The target is a cytosolic protein from Bacillaceae, or possibly one domain of it.

Target sequence: MKTYYDVQKFFRRFGIITYIGNREAEIELSLIELQSLKQEGVISDEDYYQCLGVLSYEKEMAIEKRSGKQ

Starting nanobody, numbered sequentially along the chain: DVQLVESGGGVVQPGGSLRLSCVASGYIFGIRITGWYRQAPGKEREKVAHISVEDYTGYADSAKGRFTISRDESKNTVYLQMNSLRPEDTAAYYCRALDFGLRKGYWGQGTLVTVSS

Structure prediction before any mutation:
């Protein structure tokens, strides 16, 4: 699991759609959904940490873009 | 609201089989994941199996190879086929359904499974 698209594909396995039309809002919703899946015990720790790593990176990049650094 | 009604519990001998059913009613269109949990006397509730609306399944290690979760969308029913039952499978079995849009989880009342030698 390497990309934001990979995370979206992973969520589709559960019928979860995170598309909103705003990347920052989609990242936050994805983090919320990821925590729900972990709390319910429906995903492995490996999948959880891989998704979290991708989403955390995407969140950092979105924050940097908003702050004008890029 | 969503109501979940379990059935199919009972008393069986070791090595026996049971099929549990969970029928969902009410506003069920937001349900994405349905699963089975169990709680033996003096133990914490543990997940047994789950199934998604896309038929993706997962099992606890204790259930793999013996239990099969499935669903019949036309009947709004999720099944747990339990084969090769052991005394340690004795527990109350609960259905749980998850609506991610409403951020709600629902529980059934439970059905008792007793495996006695």
């Amino acid at each position: 699991m390497k990309t934001y698209y990979d995370v979206q594909k992973f969520f589709r396995r559960f019928g979860i759609i995170t598309y909103i039309g705003n990347r920052e809002a989609e990242i936050e919703l994805s983090l919320i959904e990821l925590q729900s899946l972990k709390q319910e015990g429906v995903i492995s720790d490996e999948d959880y940490y891989q998704c979290l790593g991708v989403l955390s990176y995407e969140k950092e990049m979105a924050i940097e873009k908003r702050s004008g650094k890029q | 609201d969503v109501q979940l009604v379990e059935s199919g519990g009972g008393v069986v001998q070791p090595g026996g089989s049971l099929r549990l059913s969970c029928v969902a009613s009410g506003y069920i269109f937001g349900i994405r994941i349905t699963g089975w949990y169990r709680q033996a006397p003096g133990k914490e509730r543990e997940k047994v199996a789950h199934i998604s609306v896309e038929d993706y399944t997962g099992y606890a290690d204790s259930a793999k190879g013996r239990f099969t979760i499935s669903r019949d969308e036309s009947k709004n029913t999720v099944y747990l086929q339990m084969n090769s039952l052991r005394p340690e499978d004795t527990a109350a079995y609960y259905c749980r359904a998850l609506d991610f849009g409403l951020r709600k989880g629902y529980w059934g009342q439970g059905t008792l499974v007793t495996v006695s030698s």

All structures and outcomes described here are computed predictions, untested by experiment.

The first variant carries Arg32→Met in the binder's CDR1, where arginine rests against target Gly15 and hydrogen-bonds to its backbone. Modelling places it far below the starting design, which remains the current lead. No reliable binding pose emerges, perhaps because the methionine side chain cannot donate that hydrogen bond.

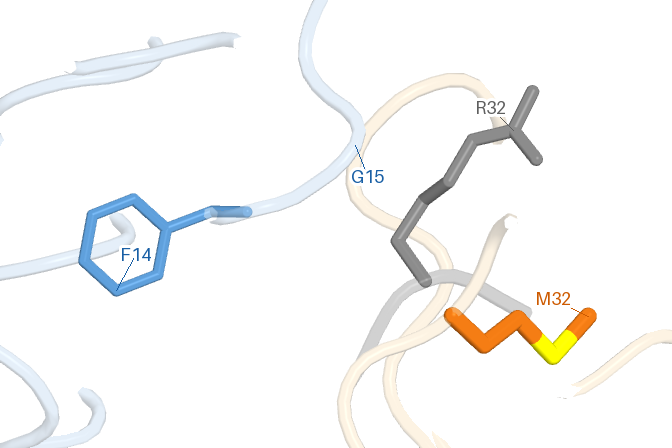
Arg32→Met near target Phe14 and Gly15, with the old side chain gray, the new one orange and target residues blue. These views use one predicted model apiece and draw its polar contacts as dashes; some don't hold up in repeat predictions, and the text doesn't count them.

Arg96→Gln replaces a CDR3 residue that forms a salt bridge with target Glu40. According to the prediction, it makes the binder worse at holding the target. The pose is uncertain, but a neutral amide is probably a poor substitute for a positive charge beside glutamate.

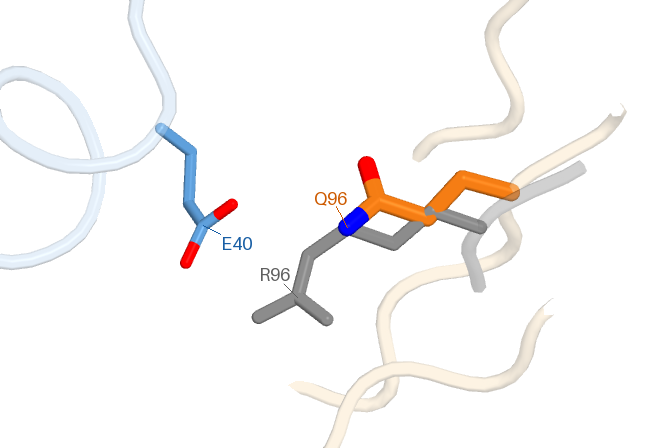
Arg96→Gln beside target Glu40.

His50→Phe alters a CDR2 residue lying against target Val42. The substitution yields a tighter predicted binder, which becomes the current lead. Phenylalanine keeps the contact, and binder Tyr56 now also touches target Phe14. A nonpolar ring plausibly suits valine better than the polar imidazole does.

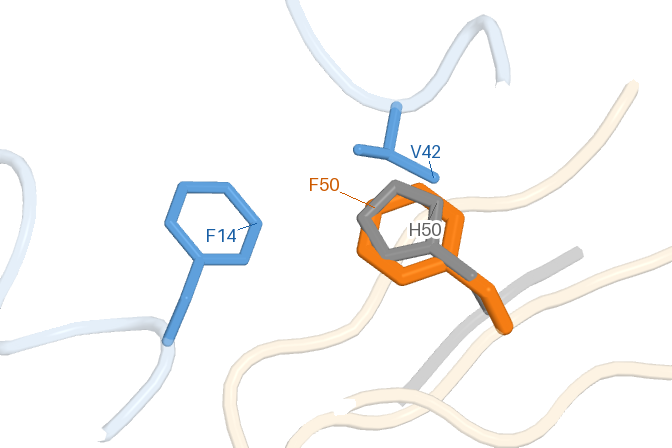
His50→Phe with target Phe14 and Val42.

Phe50→His + Phe100→Leu restores histidine beside target Val42 and replaces a CDR3 ring touching target Ile16, Glu33, Ser36 and Leu37. Predicted recognition of the target is poorer. Leu100 reaches only Ile16, and binder Lys47 and Tyr56 also lose contacts. The reversal at position 50 probably contributes, so leucine's share is unclear.

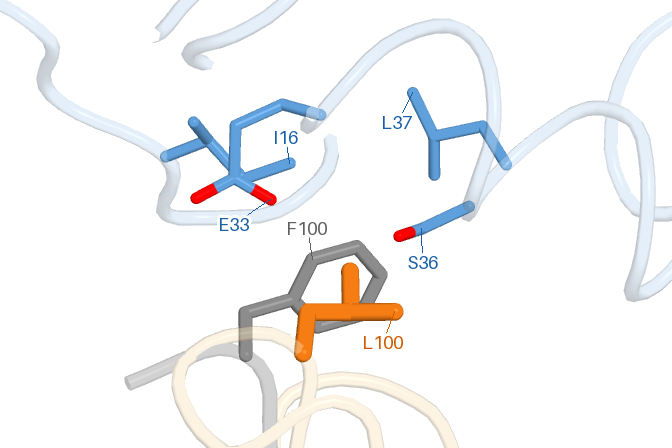
Phe100→Leu among target Ile16, Glu33, Ser36 and Leu37.

Phe100→Asp exchanges that same ring for a short acid. Next to the current lead, this variant is expected to bind worse. Asp100 makes no lasting contact with the target, suggesting that nothing repays the lost packing.

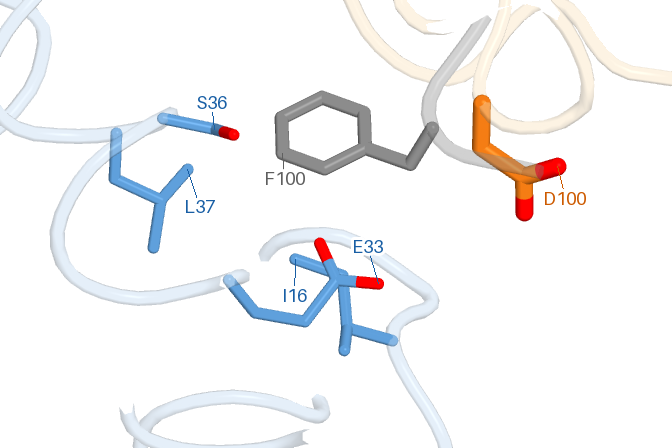
Phe100→Asp with target Ile16, Glu33, Ser36 and Leu37.

Glu54→Met + Tyr56→Asp changes two CDR2 residues that lie against target Arg13; the tyrosine also hydrogen-bonds to it and touches target Phe14. In predicted binding, the pair is a large step backward. No dependable pose is found. Losing the aromatic ring may matter, but the two effects cannot be separated.

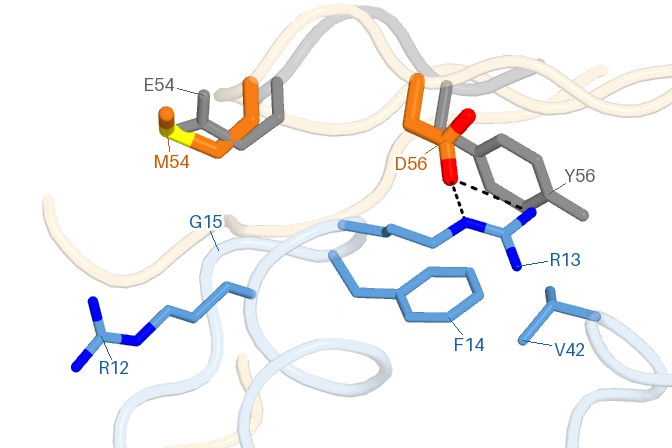
Glu54→Met + Tyr56→Asp near target Arg12, Arg13 and Phe14.

Phe50→Tyr + Ser52→Lys alters the ring on target Val42 and a serine that touches target Phe14 and hydrogen-bonds to the Arg13 backbone. The calculation puts this variant far below the current lead. Its placement is unresolved; the long lysine or the added hydroxyl may be hard to accommodate.

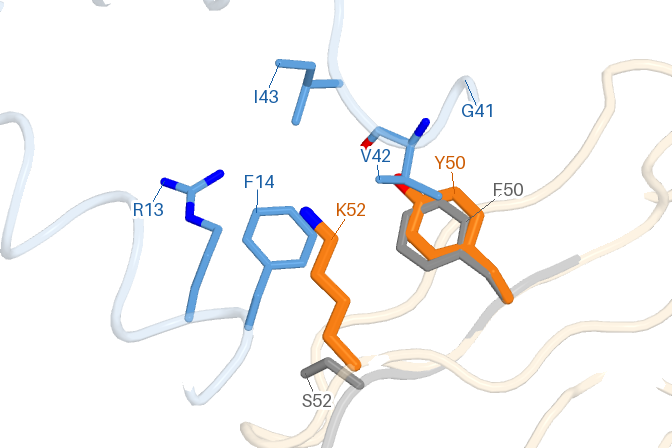
Phe50→Tyr + Ser52→Lys superimposed on the earlier design's pose, with target Arg13, Phe14 and Val42.

Tyr56→Trp enlarges the residue that touches target Arg13 and Phe14 and hydrogen-bonds to the former. The binder is predicted to hold the target less well. Tryptophan retains the packing but not the hydrogen bond, so tyrosine's shape or hydroxyl may fit this site better.

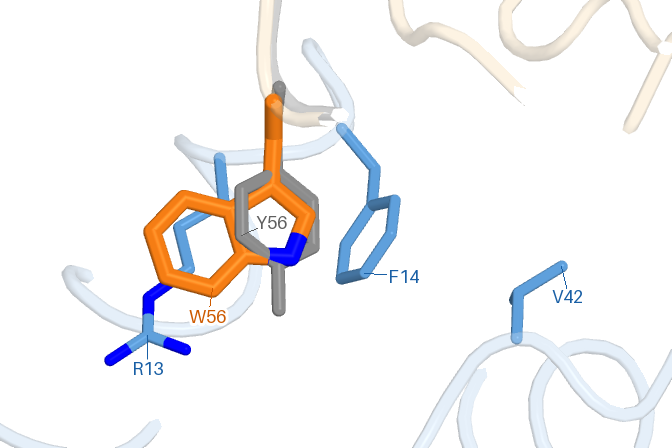
Tyr56→Trp with target Arg13, Phe14 and Val42.

Arg32→Asn shortens the side chain that meets the backbone of target Gly15. This yields a tighter binder in the model and is carried forward. Asn32 hydrogen-bonds to the backbone of both target Phe14 and Gly15, although binder Tyr56 loses its bond to target Arg13. A compact amide probably serves this backbone with less flexibility to surrender than arginine.

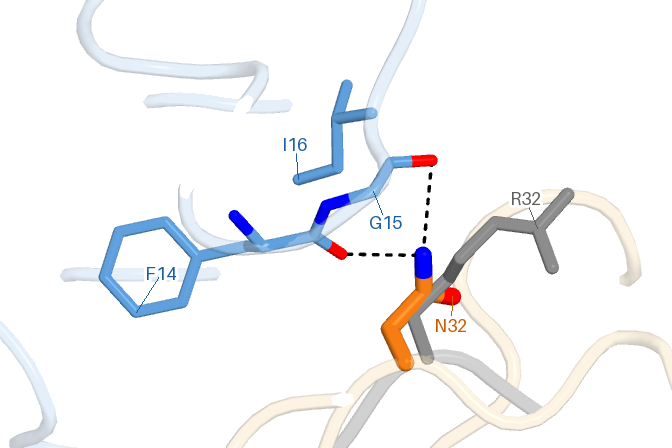
Arg32→Asn beside target Phe14, Gly15 and Ile16.

Asn32→Arg + Phe100→Tyr replaces that amide and adds a hydroxyl to the ring now touching target Ile16 and Leu37. Computed recognition is much poorer. Arg32 bonds only to Gly15, while Tyr100 keeps Ile16, leaves Leu37 and bonds to the backbone of target Ile17. Binder Tyr37 gains a bond to target Glu40. Removing asparagine probably hurts, but these contacts do not explain so large a loss.

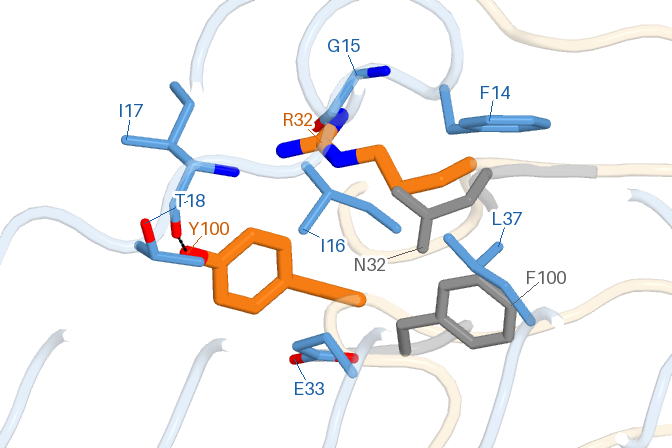
Asn32→Arg + Phe100→Tyr with target Phe14, Gly15, Ile16, Ile17 and Leu37.

Leu98→Phe + Phe100→Asp changes the CDR3 leucine against target Glu40 and the ring against target Ile16 and Leu37. In predicted binding, the pair is an improvement, and both substitutions enter the current lead. Phe98 lies against Glu40. Asp100 touches Ile16 and hydrogen-bonds to target Ser36, despite the like charge of target Glu33 nearby, while binder Asn32 loses its bond to target Gly15. Since Asp100 alone was unfavorable in an earlier lead, its value seems to depend on context. Phe98 may help position the loop, though no variant isolates it.

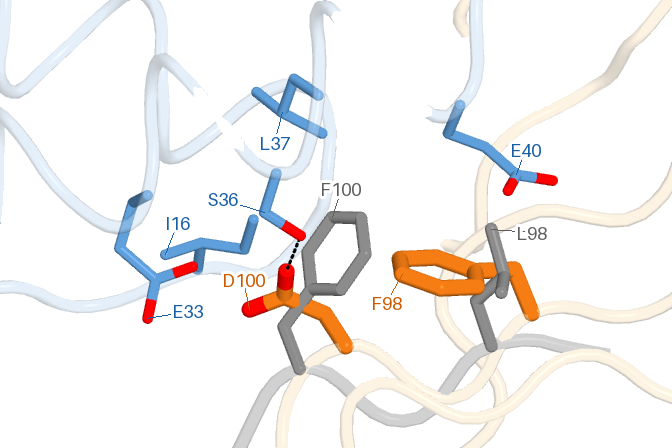
Leu98→Phe + Phe100→Asp among target Ile16, Glu33, Ser36, Leu37 and Glu40.

Arg103→Asn replaces the CDR3 residue that forms a salt bridge with target Glu33. Compared with the current lead, the variant is predicted to bind worse. Asn103 only grazes target Ser36 and Gln39, and binder Asp100 loses its hydrogen bond. Arginine may both anchor the loop and ease repulsion between Asp100 and the target's Glu33.

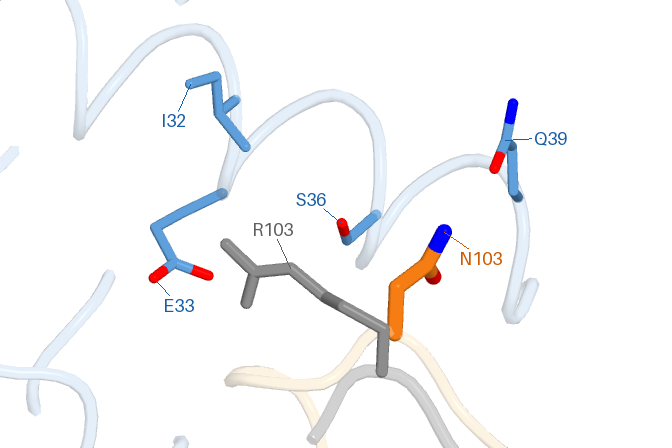
Arg103→Asn near target Glu33, Ser36 and Gln39.

Phe50→Ile + Phe98→His replaces the rings against target Val42 and Glu40, respectively. For modelled binding, this is a large setback. Both contacts persist, and His98 even adds a hydrogen bond to target Ser36, so the contacts alone do not explain the result. A broad nonpolar ring may matter at either position.

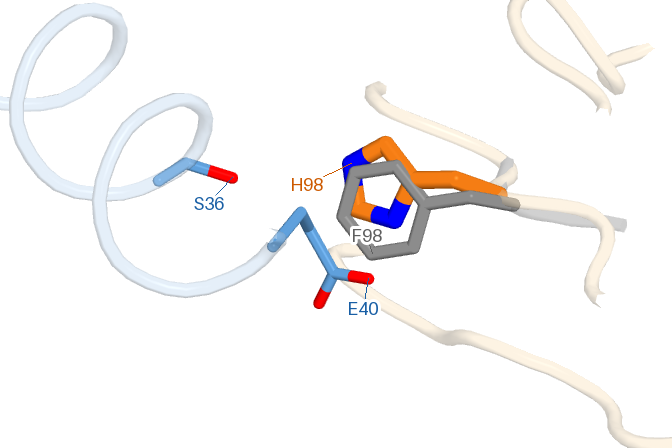
Phe98→His beside target Ser36 and Glu40.

Glu54→Ile + Tyr56→Ser changes both residues resting on target Arg13, including the ring that also meets target Phe14. The prediction ranks this variant far below the current lead. No trustworthy pose results. As with the earlier pair here, the cause may be loss of the ring, of the acid near arginine, or of both.

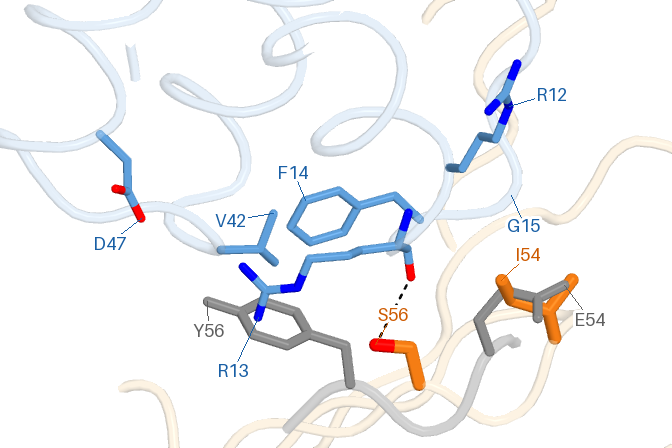
Glu54→Ile + Tyr56→Ser near target Arg12, Arg13 and Phe14.

Tyr56→Arg changes only the ring against target Arg13 and Phe14. According to the model, it makes the binder much worse at holding the target. The new contacts are uncertain, but losing aromatic packing while bringing a positive charge toward Arg13 is a likely cause.

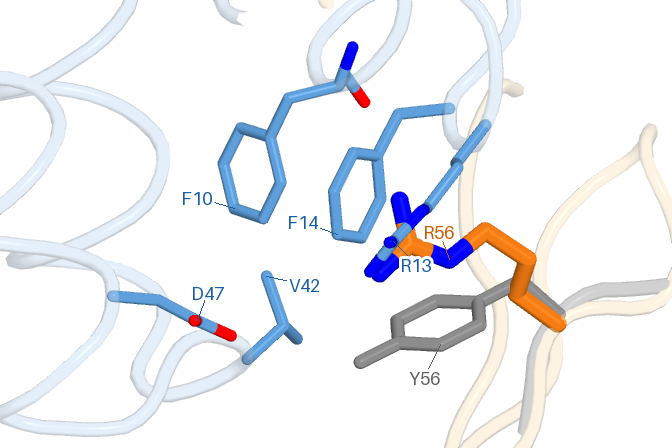
Tyr56→Arg superimposed on the earlier design's pose, with target Arg13, Phe14 and Asp47.

Asn32→Arg + Ser52→Thr alters the residues bonded to the backbone of target Phe14 and Arg13, respectively. Together they yield a looser predicted binder. Arg32 bonds to target Gly15 instead, while Thr52 keeps the serine's bond. Binder Tyr56 and Phe98 gain contacts, but Asp100 loses its bond to target Ser36 and Arg103 its salt bridge with target Glu33. These losses may outweigh the gains, and threonine's own effect is unknown.

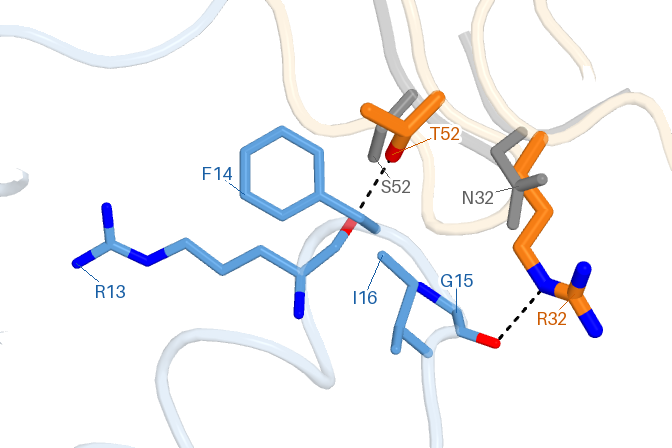
Asn32→Arg + Ser52→Thr with target Arg13, Phe14 and Gly15.

Asn32→Phe puts a ring in place of the amide bonded to the backbone of target Phe14. Predicted recognition is far poorer. Phe32 lies against target Gly15 and Ile16 without a hydrogen bond. Together with the methionine variant, this suggests that the position needs a hydrogen-bond donor more than nonpolar bulk.

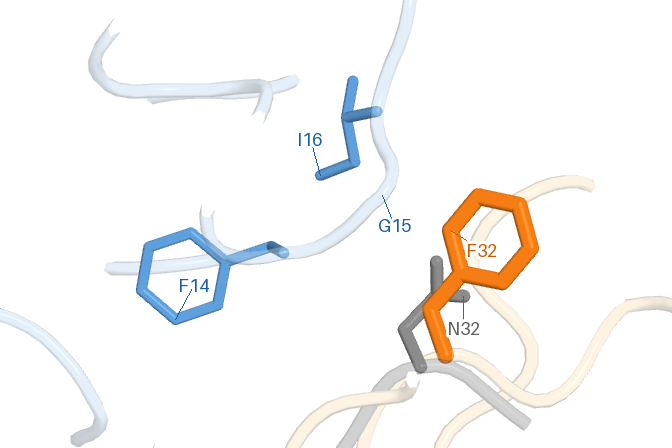
Asn32→Phe beside target Phe14, Gly15 and Ile16.

The best design carries Arg32→Asn + His50→Phe + Leu98→Phe + Phe100→Asp. It is predicted to bind far better than the starting nanobody, with moderate confidence in the modelled interface.

Final sequence: DVQLVESGGGVVQPGGSLRLSCVASGYIFGINITGWYRQAPGKEREKVAFISVEDYTGYADSAKGRFTISRDESKNTVYLQMNSLRPEDTAAYYCRAFDDGLRKGYWGQGTLVTVSS

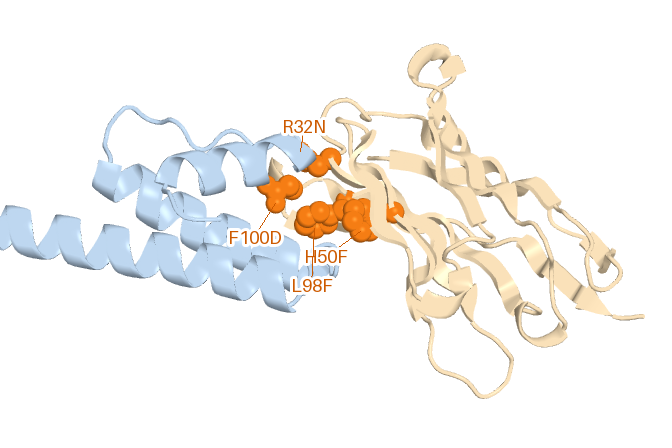
The final complex, with the target pale blue, the binder pale orange and side chains that differ from the start as orange spheres.

The predictions favor a binder that meets the target's Arg13 to Gly15 backbone with small hydrogen-bonding side chains, Asn32 and Ser52. They favor covering target Phe14 and Val42 with nonpolar or aromatic groups, here Ile33, Phe50 and Tyr56, with Glu54 alongside target Arg13. In CDR3, they favor positive charges at Arg96 and Arg103, paired with target Glu40 and Glu33, and Phe98 combined with Asp100.

The changes they disfavor are nonpolar residues at binder position 32, tryptophan or arginine at 56, neutral amides at 96 or 103, and Asp100 introduced without its accompanying substitutions. Lys52, Ile50, His98 and replacements of Glu54 also call for caution, although each appears only alongside another substitution.